A tryptophan sits at the very tip of the bacterial cyanate hydratase chain, offering a binder a broad aromatic surface at the end of a loop. That enzyme was the target for a 94-residue minibinder. The structures here are computed, and each verdict comes from a predicted interface score, with no affinity measured.

Target: MQKDQMTSRILAAKKAKSLSWATIAHAAGLSEVYTTSACLGENALPREAADHVATALELGPEIATALTEYANKGEAAPTITKEPLQYRFQEVIYVYGSTLKALIEEKFGPGIMSAIDFTMDVEKVPDPKGDRVKITMNGKFLGYKTW

Starting binder: GEELREISLDDANEVLRLIHYYARKYPYIGVFAHRPGDEVTITLVGKLKEGYRTRSVKFRLREDDESDRELVEEILNELLEKLRELVEEVERDQ

In silico complex, binder last:
């Protein structure tokens, strides 16, 4: 089953049952971001989590199988910069942009996060297995409305 | 040009919210904002067959919270006129 077909059926079932991404992620036993990303065809789930998601949505084993398959969403984009650390951030948005949109819209309704009422922080987080990069973004939500 | 119009951050968010709202129905139009300090540039970008076309409006952030609805409307109306012009230009190019 193609990932776009998988996602279409998941979204239809989610809407029909009025399930939140948080509820689906709870069924998967995984983070909301990771589970949502997989359902949108941007990641792959372990088999057991995929089975739980399919069951929660009352979908068949073909959906669970499609959820376990590797996503090629991160293949080359024509505008990727040549500097690897920079294009890593382009890759994050390319792979997870629709996931972020889906989660934000469910939590806040339709709108946009402000590009001007916005802060970002970068931290080094020590770890015995190697230091980690932590980036925090905090932006005001601007719900759509008429004038 | 003369001095930039100054609006509060809250008013700037209102302008940004509204231009995003009105532009969202045109998938070939992007809305971008850049704020390197207290100057804000809102840029509308339209995709042409060959390259891109842009239209921009610039203003400055004021530190107080005082609302100025008339100035918000002035800036927004300028952006909406540029949006209309850009949409027509892109659609003619298609």
């Amino acid at each position: 089953m193609q990932k776009d077909q998988m996602t279409s059926r998941i979204l239809a079932a989610k809407k029909a049952k009025s399930l939140s991404w948080a509820t689906i992620a709870h069924a998967a036993g995984l983070s909301e971001v990771y589970t949502t990303s997989a359902c949108l065809g941007e990641n792959a789930l372990p088999r057991e989590a995929a089975d739980h998601v399919a069951t929660a949505l009352e979908l068949g084993p073909e959906i669970a199988t499609a959820l376990t398959e590797y996503a090629n969403k991160g293949e080359a984009a024509p505008t990727i910069t040549k500097e690897p650390l920079q294009y890593r951030f382009q890759e994050v948005i390319y792979v997870y942009g629709s996931t972020l949109k889906a989660l934000i819209e469910e939590k806040f309704g339709p709108g946009i996060m402000s590009a001007i009422d916005f802060t970002m922080d970068v931290e080094k987080v020590p770890d015995p297995k190697g230091d980690r990069v932590k980036i925090t973004m905090n932006g005001k939500f601007l719900g759509y409305k008429t004038w | 040009g003369e001095e930039l119009r100054e609006i509060s951050l809250d008013d700037a968010n209102e302008v940004l919210r509204l231009i995003h709202y009105y532009a969202r129905k045109y998938p070939y139009i992007g809305v971008f904002a850049h704020r390197p300090g207290d100057e804000v540039t809102i840029t509308l970008v339209g995709k042409l067959k060959e390259g891109y076309r842009t239209r921009s409006v610039k203003f400055r952030l004021r530190e107080d919270d005082e609302s100025d609805r008339e100035l918000v409307e002035e800036i927004l109306n300028e952006l909406l006129e540029k949006l209309r012009e850009l949409v027509e230009e892109v659609e003619r190019d298609q």

At the outset, the binder's first helix lay along target I112, S114, I116, D117 and the stretch from K140 to W147. Its second helix also touched W147, and its strands reached I116.

## Candidate 1: positions 14 and 80

E to D at position 14, with L to Y at position 80, left predicted binding essentially unchanged. The shorter aspartate lost binder E14's salt bridge to target K145, which was apparently dispensable. Neither residue at 80 made steady contact. The starting design remained the running best.

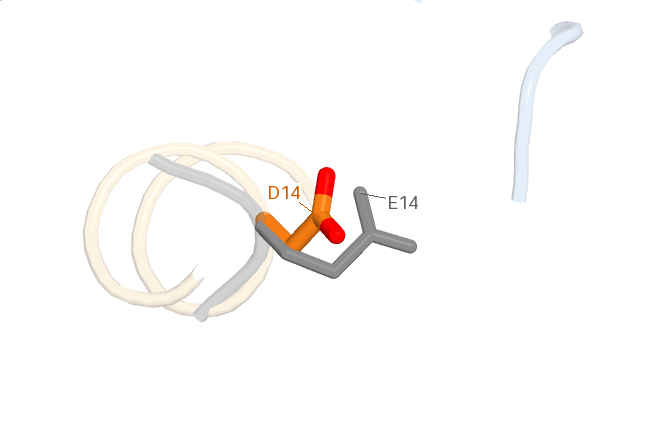
E to D at position 14, with no target residue near enough to draw; close-ups show old side chains gray, new ones orange and target residues blue. Throughout, dashed lines are the polar contacts of just the one model drawn; some don't hold up in repeat predictions, and the text doesn't count them.

## Candidate 2: positions 12 and 21

With A to N at position 12 and Y to E at position 21, the binder underperformed in silico, yielding no reliable pose. Binder A12 had grazed target I116, while Y21 had rested against target Y144, K145 and T146. Trading that ring for a carboxylate may have removed useful packing.

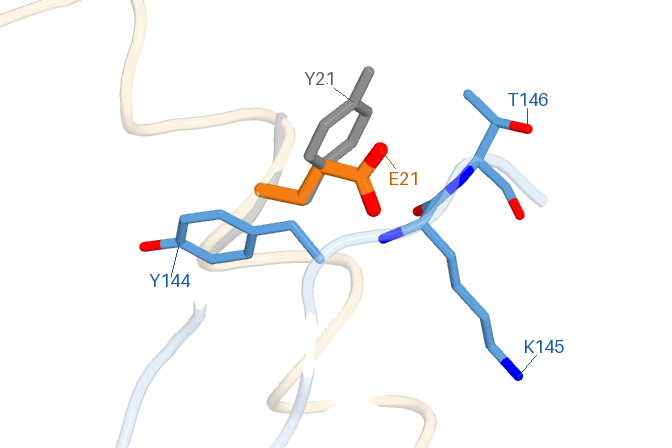
Y to E at position 21, overlaid on the earlier pose by target Y144, K145 and T146.

## Candidate 3: positions 18 and 45

L to R at position 18 and V to R at position 45 gave a better predicted binder, the new running best. Binder R18 still lay against target W147, now joined by R17 and Y21. On the second strand, R45 brushed target G74 and A76 to P78, where valine had made no steady contact. Arginine's reach plausibly helped, though either replacement could be responsible.

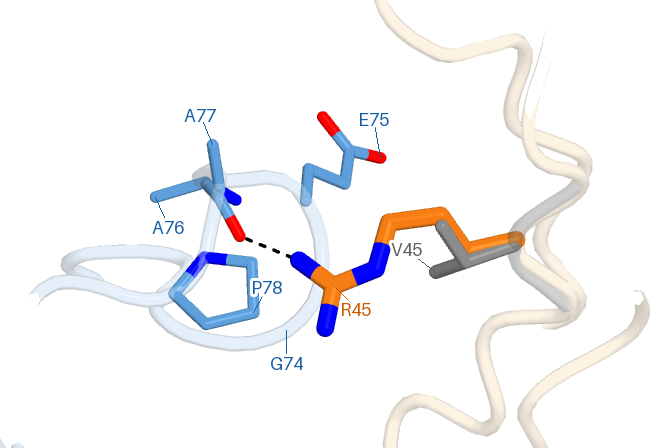
V to R at position 45, near target G74 to P78.

## Candidate 4: positions 17 and 21

R to K at position 17, paired with Y to R at position 21, was inferior by the score. Lysine lost binder R17's hydrogen bond to the target G143 backbone, and binder residues 17, 18 and 21 all left target W147. Uncovering that indole probably cost something.

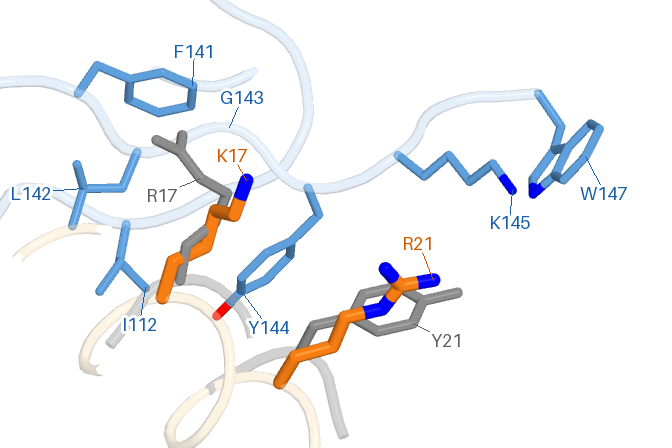
R to K at 17 and Y to R at 21, beside target I112, F141 to K145 and W147.

## Candidate 5: positions 9 and 24

After L to V at position 9 and R to I at position 24, predicted binding was weaker. Binder L9 had spanned target I116 and D117, but valine reached only D117. Isoleucine merely skimmed target Y144, where R24 had packed. Both side chains may have been too short.

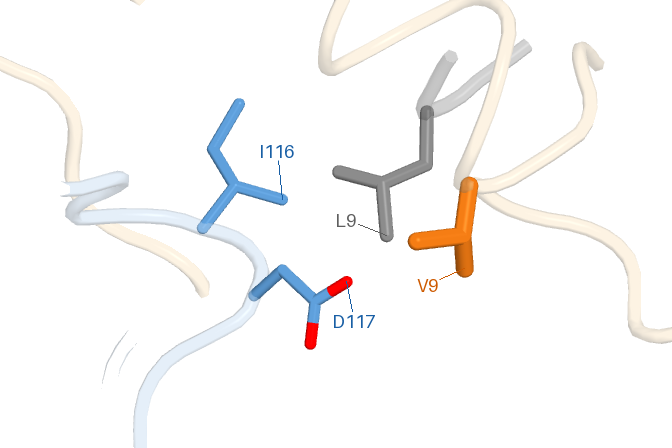
L to V at position 9, beside target I116 and D117.

## Candidate 6: positions 9 and 45

L to A at position 9 plus R to K at position 45 made a far poorer predicted binder. No dependable pose emerged to explain why. Alanine lacks the bulk binder L9 had laid on target I116 and D117, while lysine keeps R45's charge but offers fewer hydrogen-bond donors.

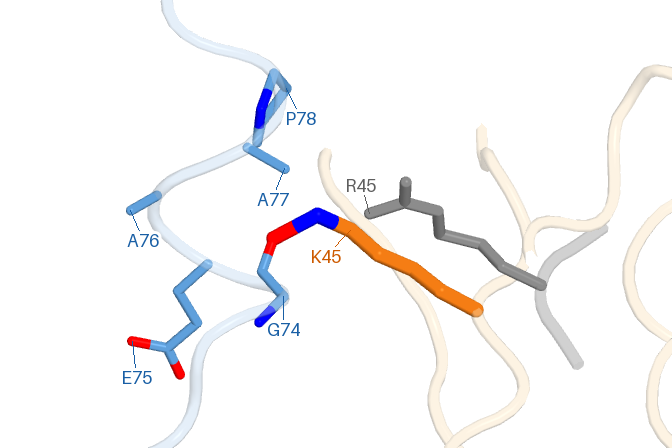
R to K at position 45, with target G74 to P78.

## Candidate 7: positions 12 and 54

The candidate with A to L at position 12 and T to I at position 54 was predicted to bind more weakly. Residue 54 stayed against target E75. Binder L12 gained packing on target I116, but L9 lost its own, and binder R35 lost its hydrogen bond to the I116 backbone. Bulk at 12 may have crowded out better contacts.

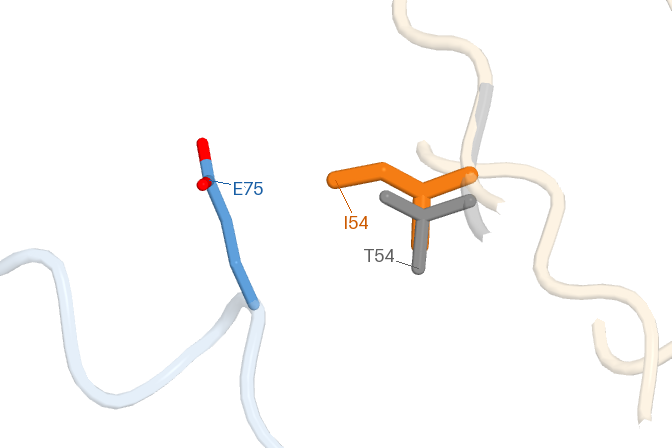
T to I at position 54, next to target E75.

## Candidate 8: positions 33 and 45

A to I at position 33 and R to W at position 45 underperformed in silico. Isoleucine pressed more closely against target A115 and I116, while binder L9 lost I116. Tryptophan settled on target P78 but gave up arginine's light touch along the neighbouring loop. Binder R17 also neared target K145, a possible charge repulsion.

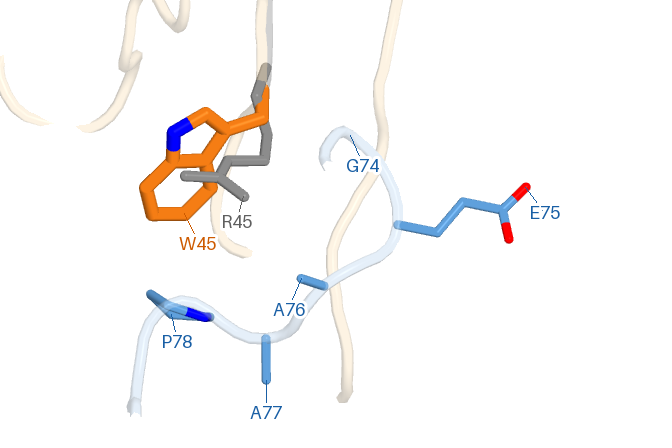
R to W at position 45, alongside target G74 to P78.

## Candidate 9: positions 10 and 17

Predicted binding weakened with D to N at position 10 and R to N at position 17. Neutralising binder D10 removed its salt bridge to target K140, a plausible cost. Binder N17 kept the hydrogen bond to target G143 but no longer packed there, and binder H20 and R24 both left target Y144.

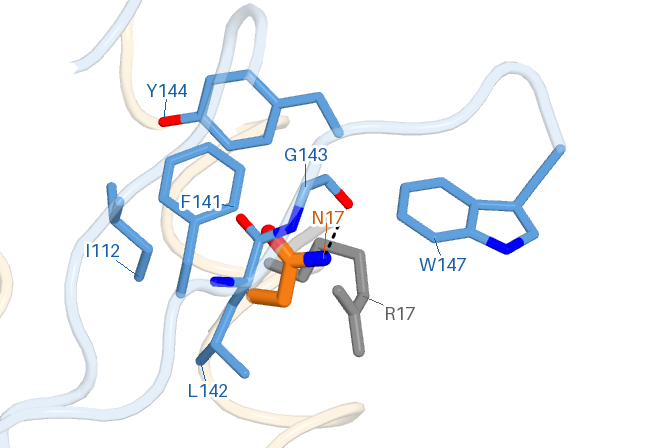
R to N at position 17, among target I112, F141 to Y144 and W147.

## Candidate 10: positions 16 and 21

L to N at position 16 with Y to P at position 21 was far inferior by the score, and the pose was uncertain. Binder L16 had covered target I116, and Y21 had met target Y144 and W147. Both hydrophobic side chains were gone, and proline may also have distorted the helix.

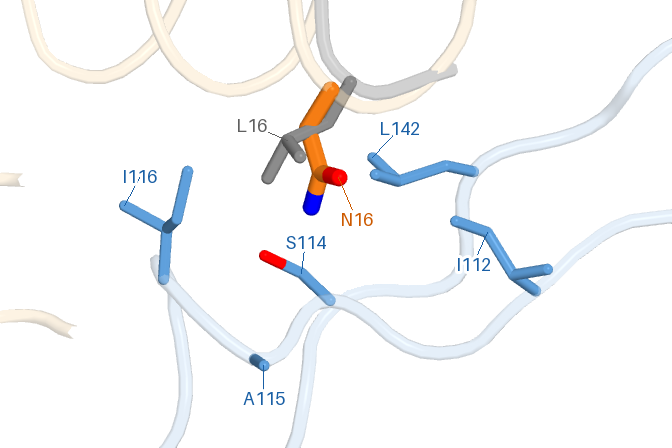
L to N at position 16, near target I112, S114 to I116 and L142.

## Candidate 11: positions 21 and 36

With Y to W at position 21 and P to S at position 36, the binder was predicted to bind far more tightly and became the running best. Binder W21 offered a larger ring to the same target Y144 and W147. Proline had only packed against target A44 and Y70, whereas serine hydrogen-bonded to the backbones of target A44 and A71. Binder H34 also gained a bond to the target K73 backbone.

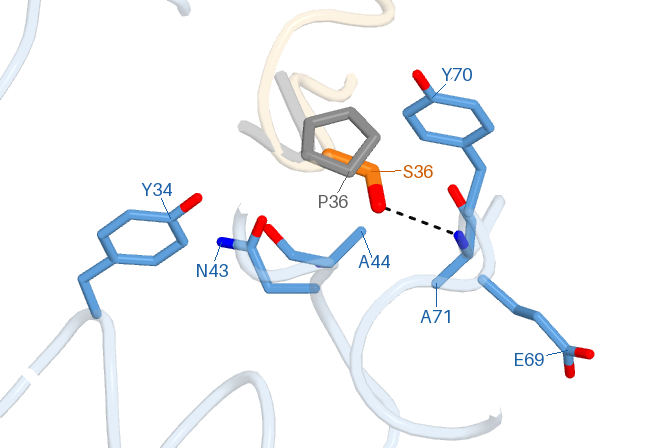
P to S at position 36, amid target Y34, N43, A44 and E69 to A71.

## Candidate 12: positions 36 and 81

S to P at position 36 and E to Q at position 81 left predicted binding much weaker. Proline, with no hydrogen-bond donor, lost both of serine's bonds and packed only on target A44. Binder H34 also lost contacts along target A71 to K73. Since neither residue at 81 made steady contact, losing serine was the likelier cause.

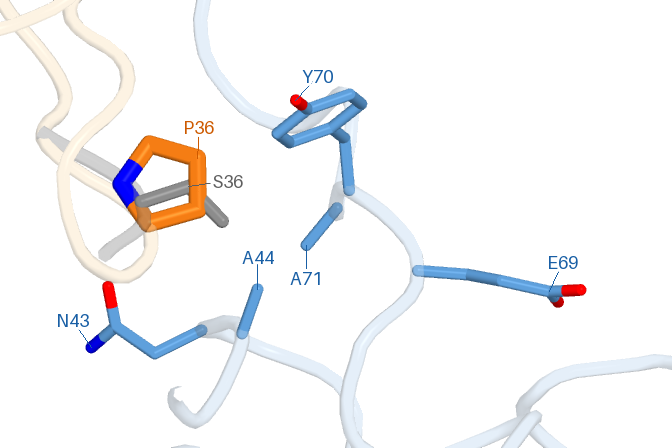
S to P at position 36, by target N43, A44 and E69 to A71.

## Candidate 13: positions 35 and 36

R to Q at position 35, together with S to L at position 36, underperformed badly in silico. Glutamine lost binder R35's hydrogen bond to the target I116 backbone. Leucine, like proline, kept only packing on target A44, again suggesting that this spot suits a small hydrogen-bonding residue.

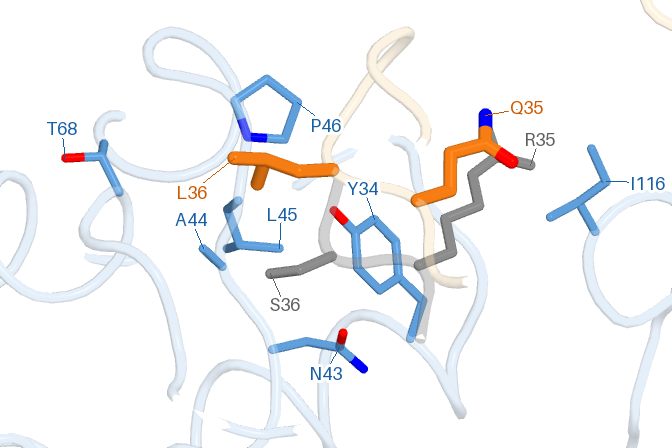
R to Q at 35 and S to L at 36, with target Y34, N43 to P46, T68 and I116.

## Candidate 14: positions 12 and 39

A to Q at position 12 and E to S at position 39 produced a poorer predicted binder. Like leucine earlier, glutamine packed on target I116 while binder L9's contact and R35's hydrogen bond there disappeared, consistent with crowding. Serine also gave up binder E39's packing against target Y70.

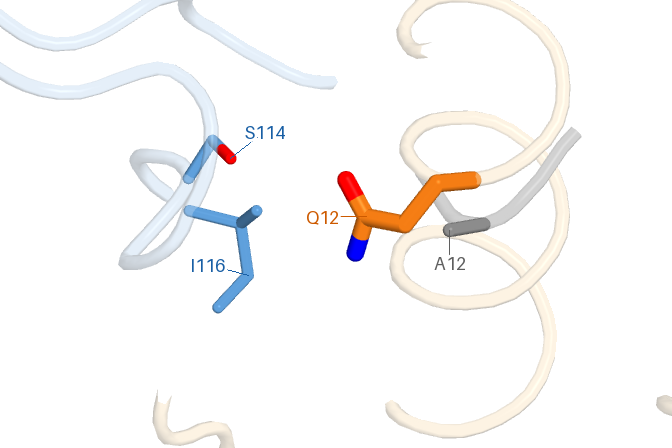
A to Q at position 12, beside target S114 and I116.

## Candidate 15: positions 9 and 21

L to A at position 9 and W to Y at position 21 proved inferior by the score. Alanine only grazed target I116 and lost D117. Tyrosine still met target Y144 and W147, though with a smaller ring, and binder L16 left target L142. Either reduction in size could explain the decline.

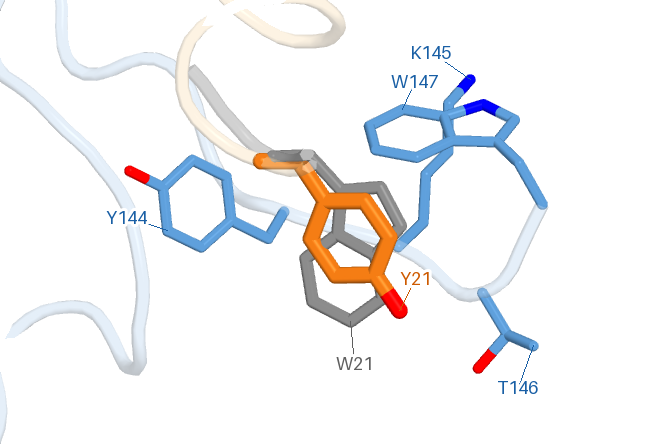
W to Y at position 21, against target Y144 to W147.

## Candidate 16: positions 35 and 52

With R to S at position 35 and Y to L at position 52, the design was predicted to bind more weakly. Leucine packed on target A77, which tyrosine had only brushed. Serine, like glutamine before it, lost binder R35's bond to the target I116 backbone, which may need arginine's length.

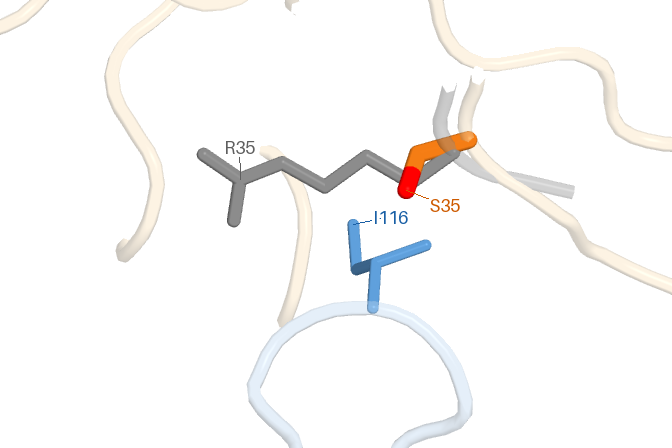
R to S at position 35, near target I116.

## Candidate 17: positions 20 and 63

H to S at position 20 and E to K at position 63 outperformed the running best in silico and replaced it. Serine only skimmed target I112 and Y144, where histidine had packed, but binder L16 now reached I112, perhaps using the freed space. Residue 63 made no steady contact before or after, so the contacts leave the gain largely unexplained.

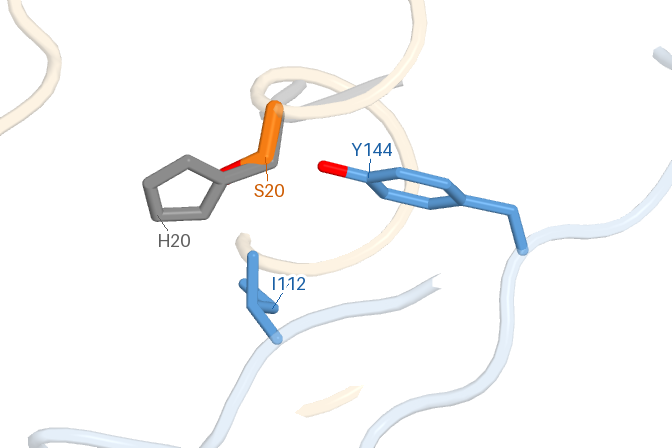
H to S at position 20, with target I112 and Y144.

## What the target wants

Candidate 17 was the best overall, far superior to the start by the score and with a confidently predicted interface. It carried forward the replacements of candidates 3 and 11, ending with R18, S20, W21, S36, R45 and K63.

Final binder: GEELREISLDDANEVLRRISWYARKYPYIGVFAHRSGDEVTITLRGKLKEGYRTRSVKFRLRKDDESDRELVEEILNELLEKLRELVEEVERDQ

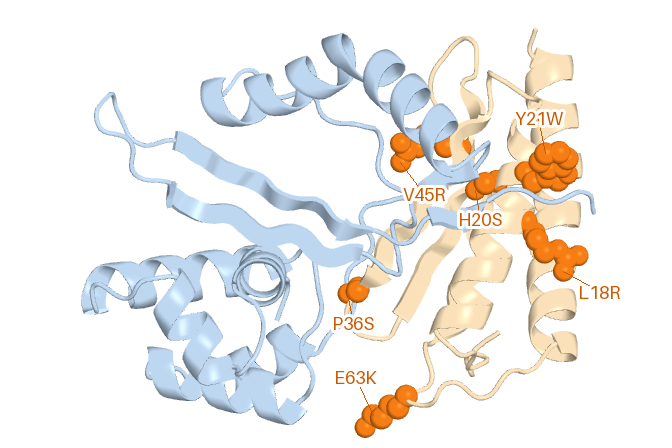
The final complex, with the target pale blue, the binder pale orange and side chains that differ from the start as orange spheres.

Replacements came in pairs, so preferences at single positions remain inferences. Along the binder's first helix, the predictions favor a large aromatic at 21 against target Y144 and W147, with arginines at 17 and 18 also covering W147. They favor leucines at 9 and 16 around target I116, an acid at 10 facing target K140, and small residues at 12 and perhaps 20. Binder N13, never varied, hydrogen-bonded to target S114 and D117.

On the binder's strands, the predictions favor side chains that hydrogen-bond to the target's backbone: R35 to I116, S36 to A44 and A71, and R45, in the final model, to G74 and A76. They disfavor proline or leucine at 36, charge or proline at 21, shorter side chains at 9, 17 or 35, and extra bulk at 12, where new packing on target I116 came with the loss of established contacts.